The target is 6-carboxy-5,6,7,8-tetrahydropterin synthase from Nitrospirota, or possibly one domain of it. The site was a patch of helices and adjoining loop residues, and the binder was a 123-residue nanobody.

Target sequence: MYEIKVITTISAAHSLRNYPGDCKNIHGHNYKVEVVMQSEGLDNLGMAIDFRMLRQEIERLLQTLDHTYINDKPPFDTINPTAENLSQWIYDTLSKKLNRDIARVCRVNVWENENSSASYFD

Starting nanobody: EVQLVESGGGVVQPGGSLRLSCAASGFSVDYTIMYWYRQAAGIERELIASIFSERMISYVDSVKGRFTISRDNSENTMYLQMNSLRAEDTGLYYCAAYVDNEDSPSSPYEEYWGQGTLVTVSS

The predicted pose of the binder on its target:
Amino acid sequence: MYEIKVITTISAAHSLRNYPGDCKNIHGHNYKVEVVMQSEGLDNLGMAIDFRMLRQEIERLLQTLDHTYINDKPPFDTINPTAENLSQWIYDTLSKKLNRDIARVCRVNVWENENSSASYFD
Amino acid sequence: EVQLVESGGGVVQPGGSLRLSCAASGFSVDYTIMYWYRQAAGIERELIASIFSERMISYVDSVKGRFTISRDNSENTMYLQMNSLRAEDTGLYYCAAYVDNEDSPSSPYEEYWGQGTLVTVSS
């Protein structure tokens, strides 16, 4: 088994709807997003997946949130943009695009800061 | 080609029920953010419900507890079950989807709309 990991960052603002504390107000984070793929084998070039292709797909998805107010962006225009929901949305969306015969997305980690993160895995 | 076609609208008495359908083609409804909107005469279109997955569903307060959004991946169709209908629910109901456009590098996702189905709640 091989494990492939790409980490990227975005800067975005959000607020938590119906939250009884300060997080109901607009505030920003430098999010760290880690996408982990698992592979049972390698292709004829000795790669589980091309890192450049993987990074491009991650950045294509995350550019919709970077430097924005996340609450205005689908699906977070209707769903609370918690780190948990972000991690699941990224996991599900990238799995649809990236999963293949020998390789799959196995985990997404979202850090709101150095000390707090949420993960989604199946 | 992406298409969305609503059906199931009609005339119903207050307290009645209807089920709307949104048949999708050109993309998979599975893990695609989809919406139901409604528009009463002379008013801007109003979002009422959304679905991304079974665990990621949202409703506006005015329909919560009365309407249920769902989908059937094998039929590639989204549904809106509307119960306890009121006169204020009268309007044209649209489905919408936010679909990945792989041919557009600067705008990777596009919003697509159906043409709507009319719901009339009157005695």

In the starting design, CDR1 reached the target's Pro75, Asp77, Thr78, Asp92 and Lys96. CDR2 covered Thr78, Ile79 and the helical surface from Asn85 to Asp92, while CDR3 met Arg60, Leu61, Thr64, Pro74 and Lys97. All structures and binding effects here came from computation, not experiment.

## Candidate 1: S28T

With S28T in place, the binder was predicted to bind better than the starting design. Ser28 in CDR1 had only grazed the target's Lys96, whereas threonine hydrogen-bonded to it through both backbone and side chain. The branched residue may have held its hydroxyl in a better position. The binder's Pro108 also gained contact with the target's Gln63. The edit was kept.

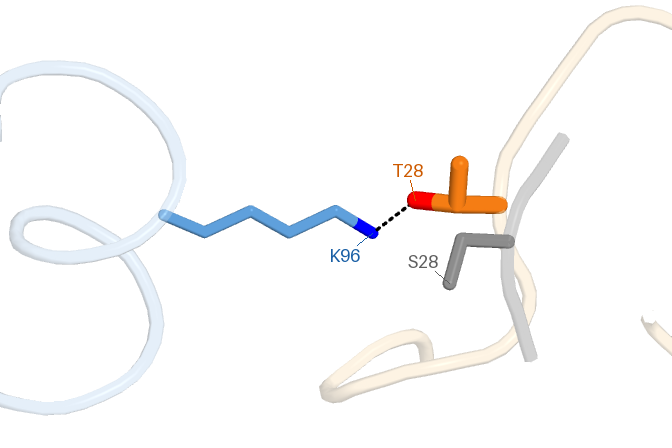
S28T beside the target's Lys96, with the old side chain gray, the new one orange and the target residue blue. Each close-up shows one of several predicted models, with close polar atoms joined by dashes; only those that persist from model to model count as bonds in the text.

## Candidate 2: Y109N

Modelling suggested that Y109N severely hindered recognition of the target. Tyr109 in CDR3 had rested against the target's Leu61, a hydrophobic neighbor that a short, polar asparagine would probably cover poorly. The variant could not be placed reliably, so its contacts were unknown. Tyrosine stayed.

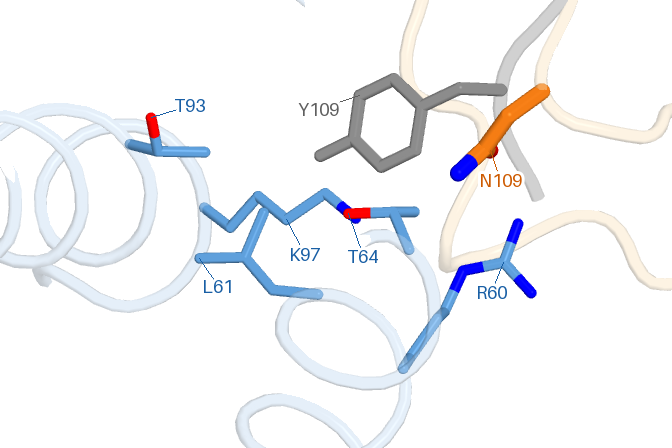
Y109N, with the variant laid onto the earlier design's pose, near the target's Arg60, Leu61 and Thr64.

## Candidate 3: Y35F

Carrying Y35F, the binder was greatly impaired in predicted binding relative to the best design so far. Tyr35 in CDR1 had lain against the target's Asp77 and hydrogen-bonded to it. Phenylalanine lacks only the hydroxyl, which points to that bond as important, although no dependable complex emerged to confirm this. The edit was dropped.

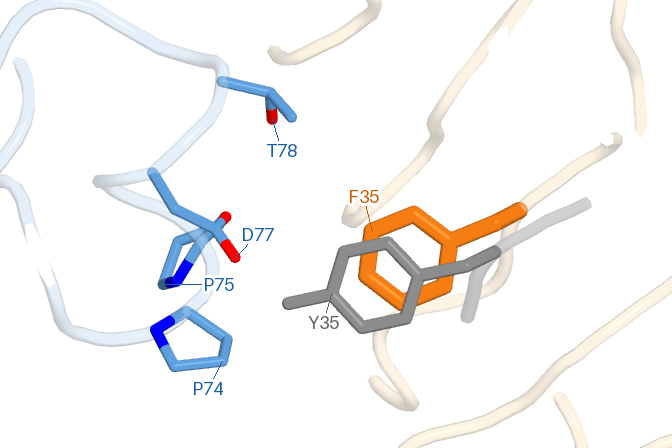
Y35F with the target's Pro74, Pro75, Asp77 and Thr78.

## Candidate 4: F52L

The F52L edit sharply compromised computed affinity. Phe52 in CDR2 had packed against the target's Trp89 and Asp92, and with leucine the binding arrangement became uncertain. Leucine is hydrophobic too, so the size and flat face of the ring were probably what suited this helical surface. Phenylalanine was retained.

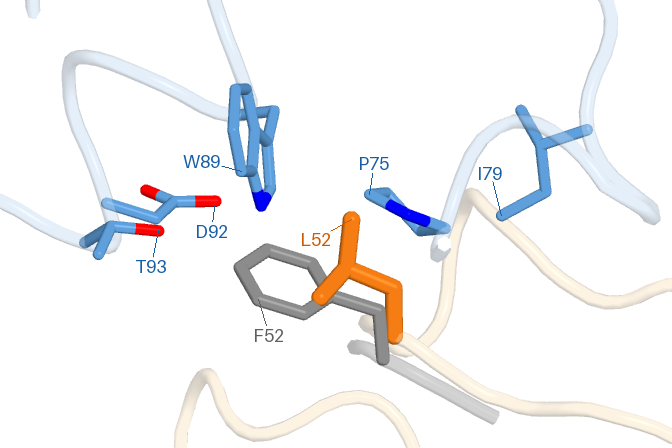
F52L among target residues including Ile79, Trp89 and Asp92.

## Candidate 5: P105G

With P105G in place, the binder was expected to bind about as well as the best design so far. Pro105 in CDR3 had brushed the target's Arg60 and Gln63, and glycine made no lasting contact. Neither that light touch nor proline's rigidity appeared to matter much. The edit was not adopted.

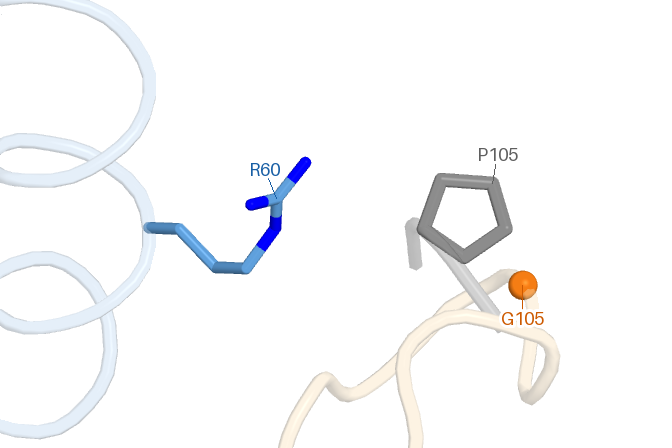
P105G near the target's Arg60.

## Candidate 6: T28R

The model indicated that T28R strongly hindered recognition. The binder's Thr28 had hydrogen-bonded to the target's Lys96, and the arginine variant found no convincing placement. Exchanging a small hydroxyl-bearing residue for a long, positive one beside a lysine could have both removed bonding and added repulsion. Threonine stayed.

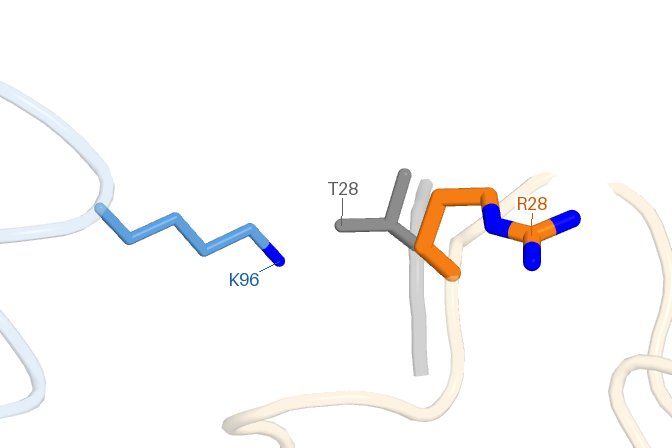
T28R beside the target's Lys96.

## Candidate 7: I33T and S58A

Carrying I33T and S58A, the binder improved on the best design so far in predicted binding. In CDR1, Thr33 sat against the target's Pro74 and Pro75 as isoleucine had. In CDR2, Ala58 still touched the target's Thr78 but gave up serine's hydrogen bond to its backbone. Elsewhere, the binder's Asp30 gained a salt bridge to the target's Lys96. The contacts at the edited positions did not explain the gain, and neither edit was tested alone. Both were carried forward.

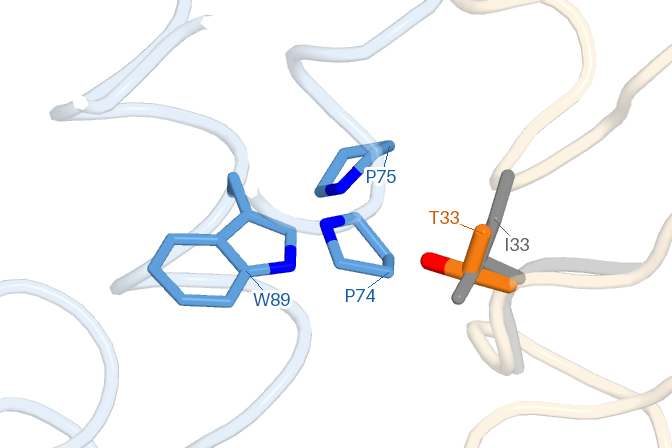
I33T with the target's Pro74, Pro75 and Trp89.

## Candidate 8: D30N

The D30N edit left computed affinity about the same. In CDR1, asparagine preserved the backbone hydrogen bond to the target's Lys96 but, being neutral, lost the salt bridge. That charge pair therefore seemed to contribute little, making it a doubtful explanation for the previous gain. Asp30 remained.

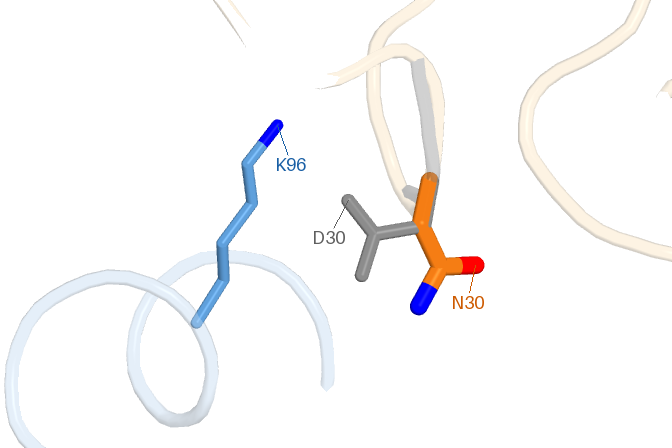
D30N beside the target's Lys96.

## Candidate 9: E111M

With E111M in place, the binder was predicted to bind the target better. Glu111 in CDR3 had no consistent partner on the target, while methionine just reached the target's Pro74. An uncharged, hydrophobic side chain may suit the proline ring better, but so faint a contact explained the gain only partly. This candidate became the best design so far.

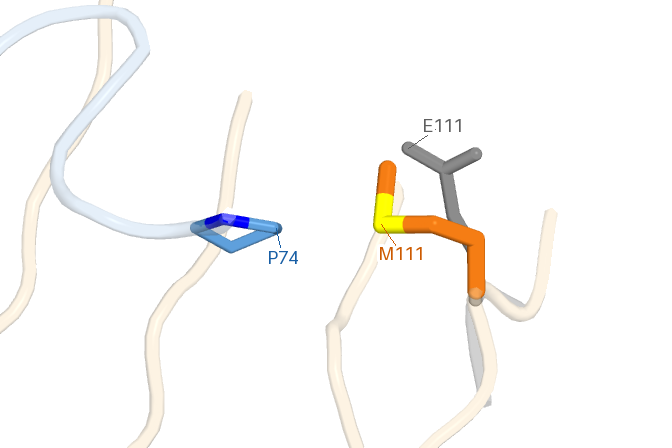
E111M near the target's Pro74.

## Candidate 10: S106D

Modelling suggested that S106D had little effect on recognition. The backbone of Ser106 in CDR3 had hydrogen-bonded to the target's Gln63, which aspartate merely skimmed. That bond was apparently dispensable, or its loss was offset in some way the contacts did not show. Serine was retained.

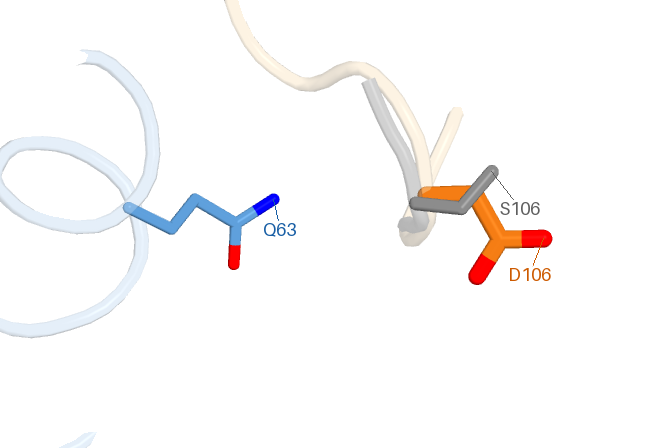
S106D beside the target's Gln63.

## Candidate 11: Y109L

Carrying Y109L, the binder fell far below the best design so far in modelled binding. Tyr109 had covered the target's Leu61 and Thr64, but leucine held no stable contact, so hydrophobicity alone seemed insufficient. The binder's Thr28 also lost its backbone bond to the target's Lys96, Asp30 lost its salt bridge, and Tyr35 left the target's Pro74. New contacts from the binder's Phe52 and Met56 to the target's Pro75 and Phe76, respectively, suggested that the whole nanobody had shifted. The edit was discarded.

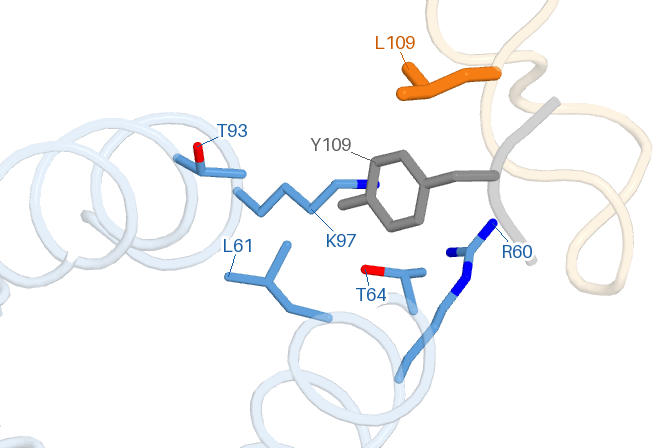
Y109L among target residues including Arg60, Leu61 and Thr64.

## Candidate 12: Y35V

The Y35V edit severely compromised predicted affinity. The binder's Tyr35 had packed against the target's Pro74 and Asp77 and hydrogen-bonded to the latter. Valine, much shorter and without a hydroxyl, maintained none of this, presumably for lack of reach. Firmer contact between the binder's Met111 and the target's Pro74 did not compensate, and tyrosine stayed.

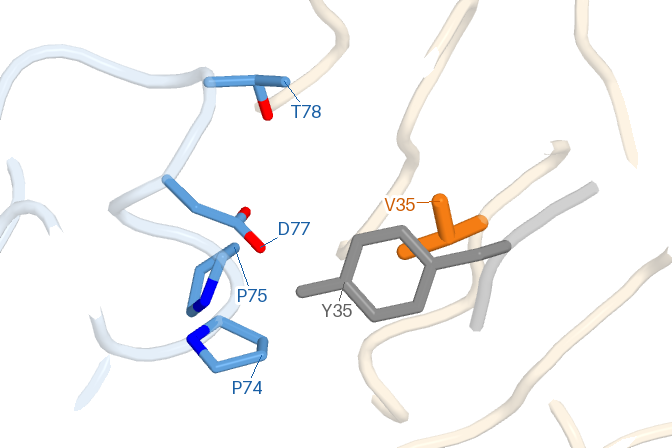
Y35V with the target's Pro74, Pro75, Asp77 and Thr78.

## Candidate 13: P105N

With P105N in place, the binder was expected to bind much as before. Asparagine, like proline, only grazed the target's Arg60 and Gln63. Together with the glycine result, this suggested a tolerant CDR3 position at the rim of the interface. The edit was not carried forward.

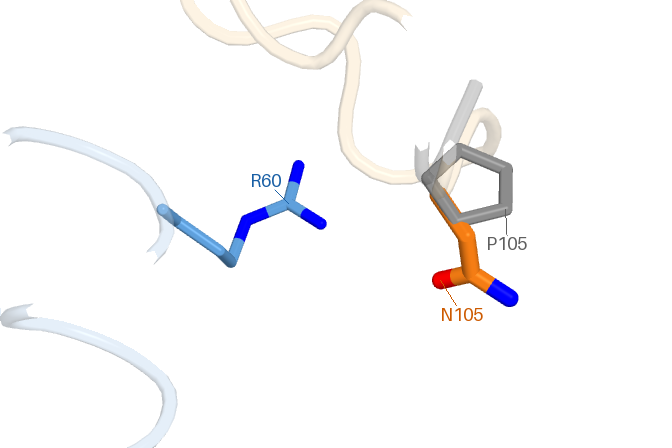
P105N near the target's Arg60.

## Candidate 14: T32V and Y35F

The model indicated that T32V and Y35F together hindered recognition. Each removed a hydroxyl from CDR1 while roughly preserving shape. Val32 only brushed the target's Lys96, to which threonine had hydrogen-bonded, and Phe35 stayed against the target's Pro74 but lost Asp77 entirely. The binder's Asp30 gained packing against Lys96. Y35F had already done badly alone, but in an earlier design, so the effect of T32V could not be separated. Neither edit was kept.

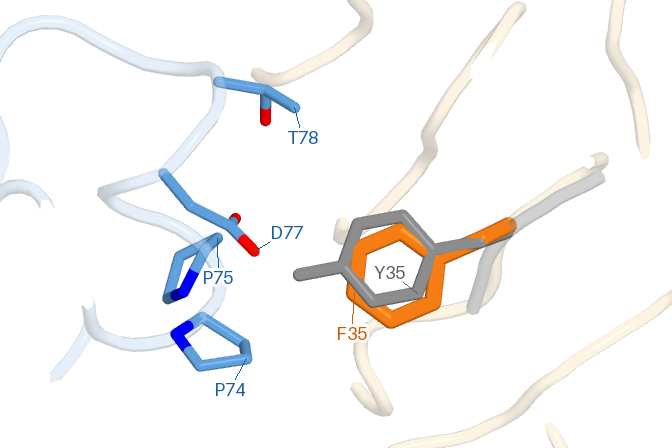
Y35F beside the target's Pro74, Pro75, Asp77 and Thr78.

## Candidate 15: Y109A

Carrying Y109A, the binder was impaired in computed binding relative to the best design so far. Alanine gave up tyrosine's contacts with the target's Leu61 and Thr64. The target's Lys96 lost its hydrogen bonds to the binder's Thr28 backbone and Thr32, along with the Asp30 salt bridge. As with leucine, the binder's Phe52 and Met56 gained contact with the target's Pro75 and Phe76. The contacts did not reveal why alanine cost less than leucine or asparagine. Tyrosine was retained.

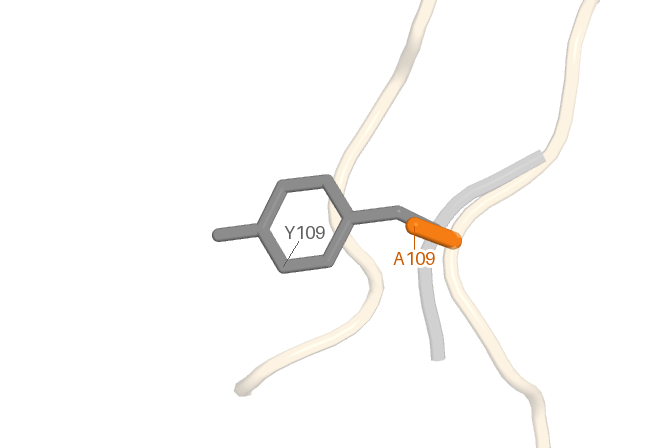
Y109A, with the old binder laid onto the new pose and no target residue close enough to be drawn.

## Candidate 16: M56F

The M56F edit left predicted affinity essentially unchanged. In CDR2, phenylalanine lay against the target's Ile79, Asn85, Gln88 and Trp89 just as methionine had, suggesting that either large hydrophobic side chain could cover this patch. A new salt bridge between the binder's Glu102 and the target's Lys97 brought no evident net benefit. Methionine stayed.

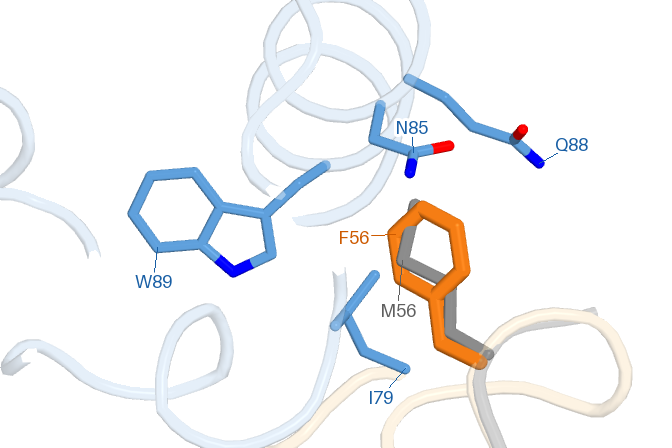
M56F with the target's Ile79, Asn85, Gln88 and Trp89.

## The final design and what the target favors

The best design overall was candidate 9, which carried S28T, I33T, S58A and E111M. It was predicted to bind far better than the starting nanobody, and its interface was modelled with confidence.

Final nanobody: EVQLVESGGGVVQPGGSLRLSCAASGFTVDYTTMYWYRQAAGIERELIASIFSERMIAYVDSVKGRFTISRDNSENTMYLQMNSLRAEDTGLYYCAAYVDNEDSPSSPYEMYWGQGTLVTVSS

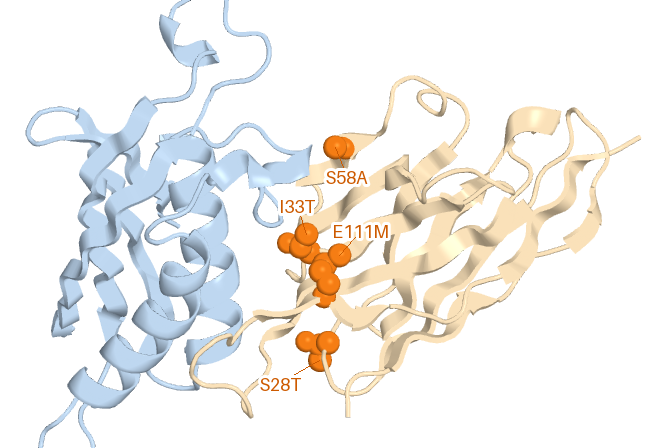
The whole final complex, with the target pale blue, the binder pale orange and the side chains changed by S28T, I33T, S58A and E111M as orange spheres.

The predictions favored an aromatic anchor in each binder loop: Tyr35, with its hydroxyl, at the target's Asp77; Phe52 against the target's Trp89 and Asp92; and Tyr109 over the target's Leu61 and Thor64. Every candidate that replaced one of these fared worse, even when the exchange looked conservative.

Around the target's Lys96, they favored small hydrogen-bonding residues, particularly threonine at binder position 28, while a negative charge at position 30 appeared optional. They also favored the binder's Thr33 and Ala58 as a pair, and methionine over glutamate at 111. Position 56 accepted either methionine or phenylalanine, and positions 105 and 106 tolerated the edits tried. The binder's Asp100 formed salt bridges with the target's Arg60 and Lys97 while sitting near the like-charged Glu57, but it was never edited, so its contribution remained unknown.

On these predictions, the changes to avoid are arginine at binder position 28, loss of the hydroxyl at 35, and smaller, non-aromatic side chains at 35, 52 or 109.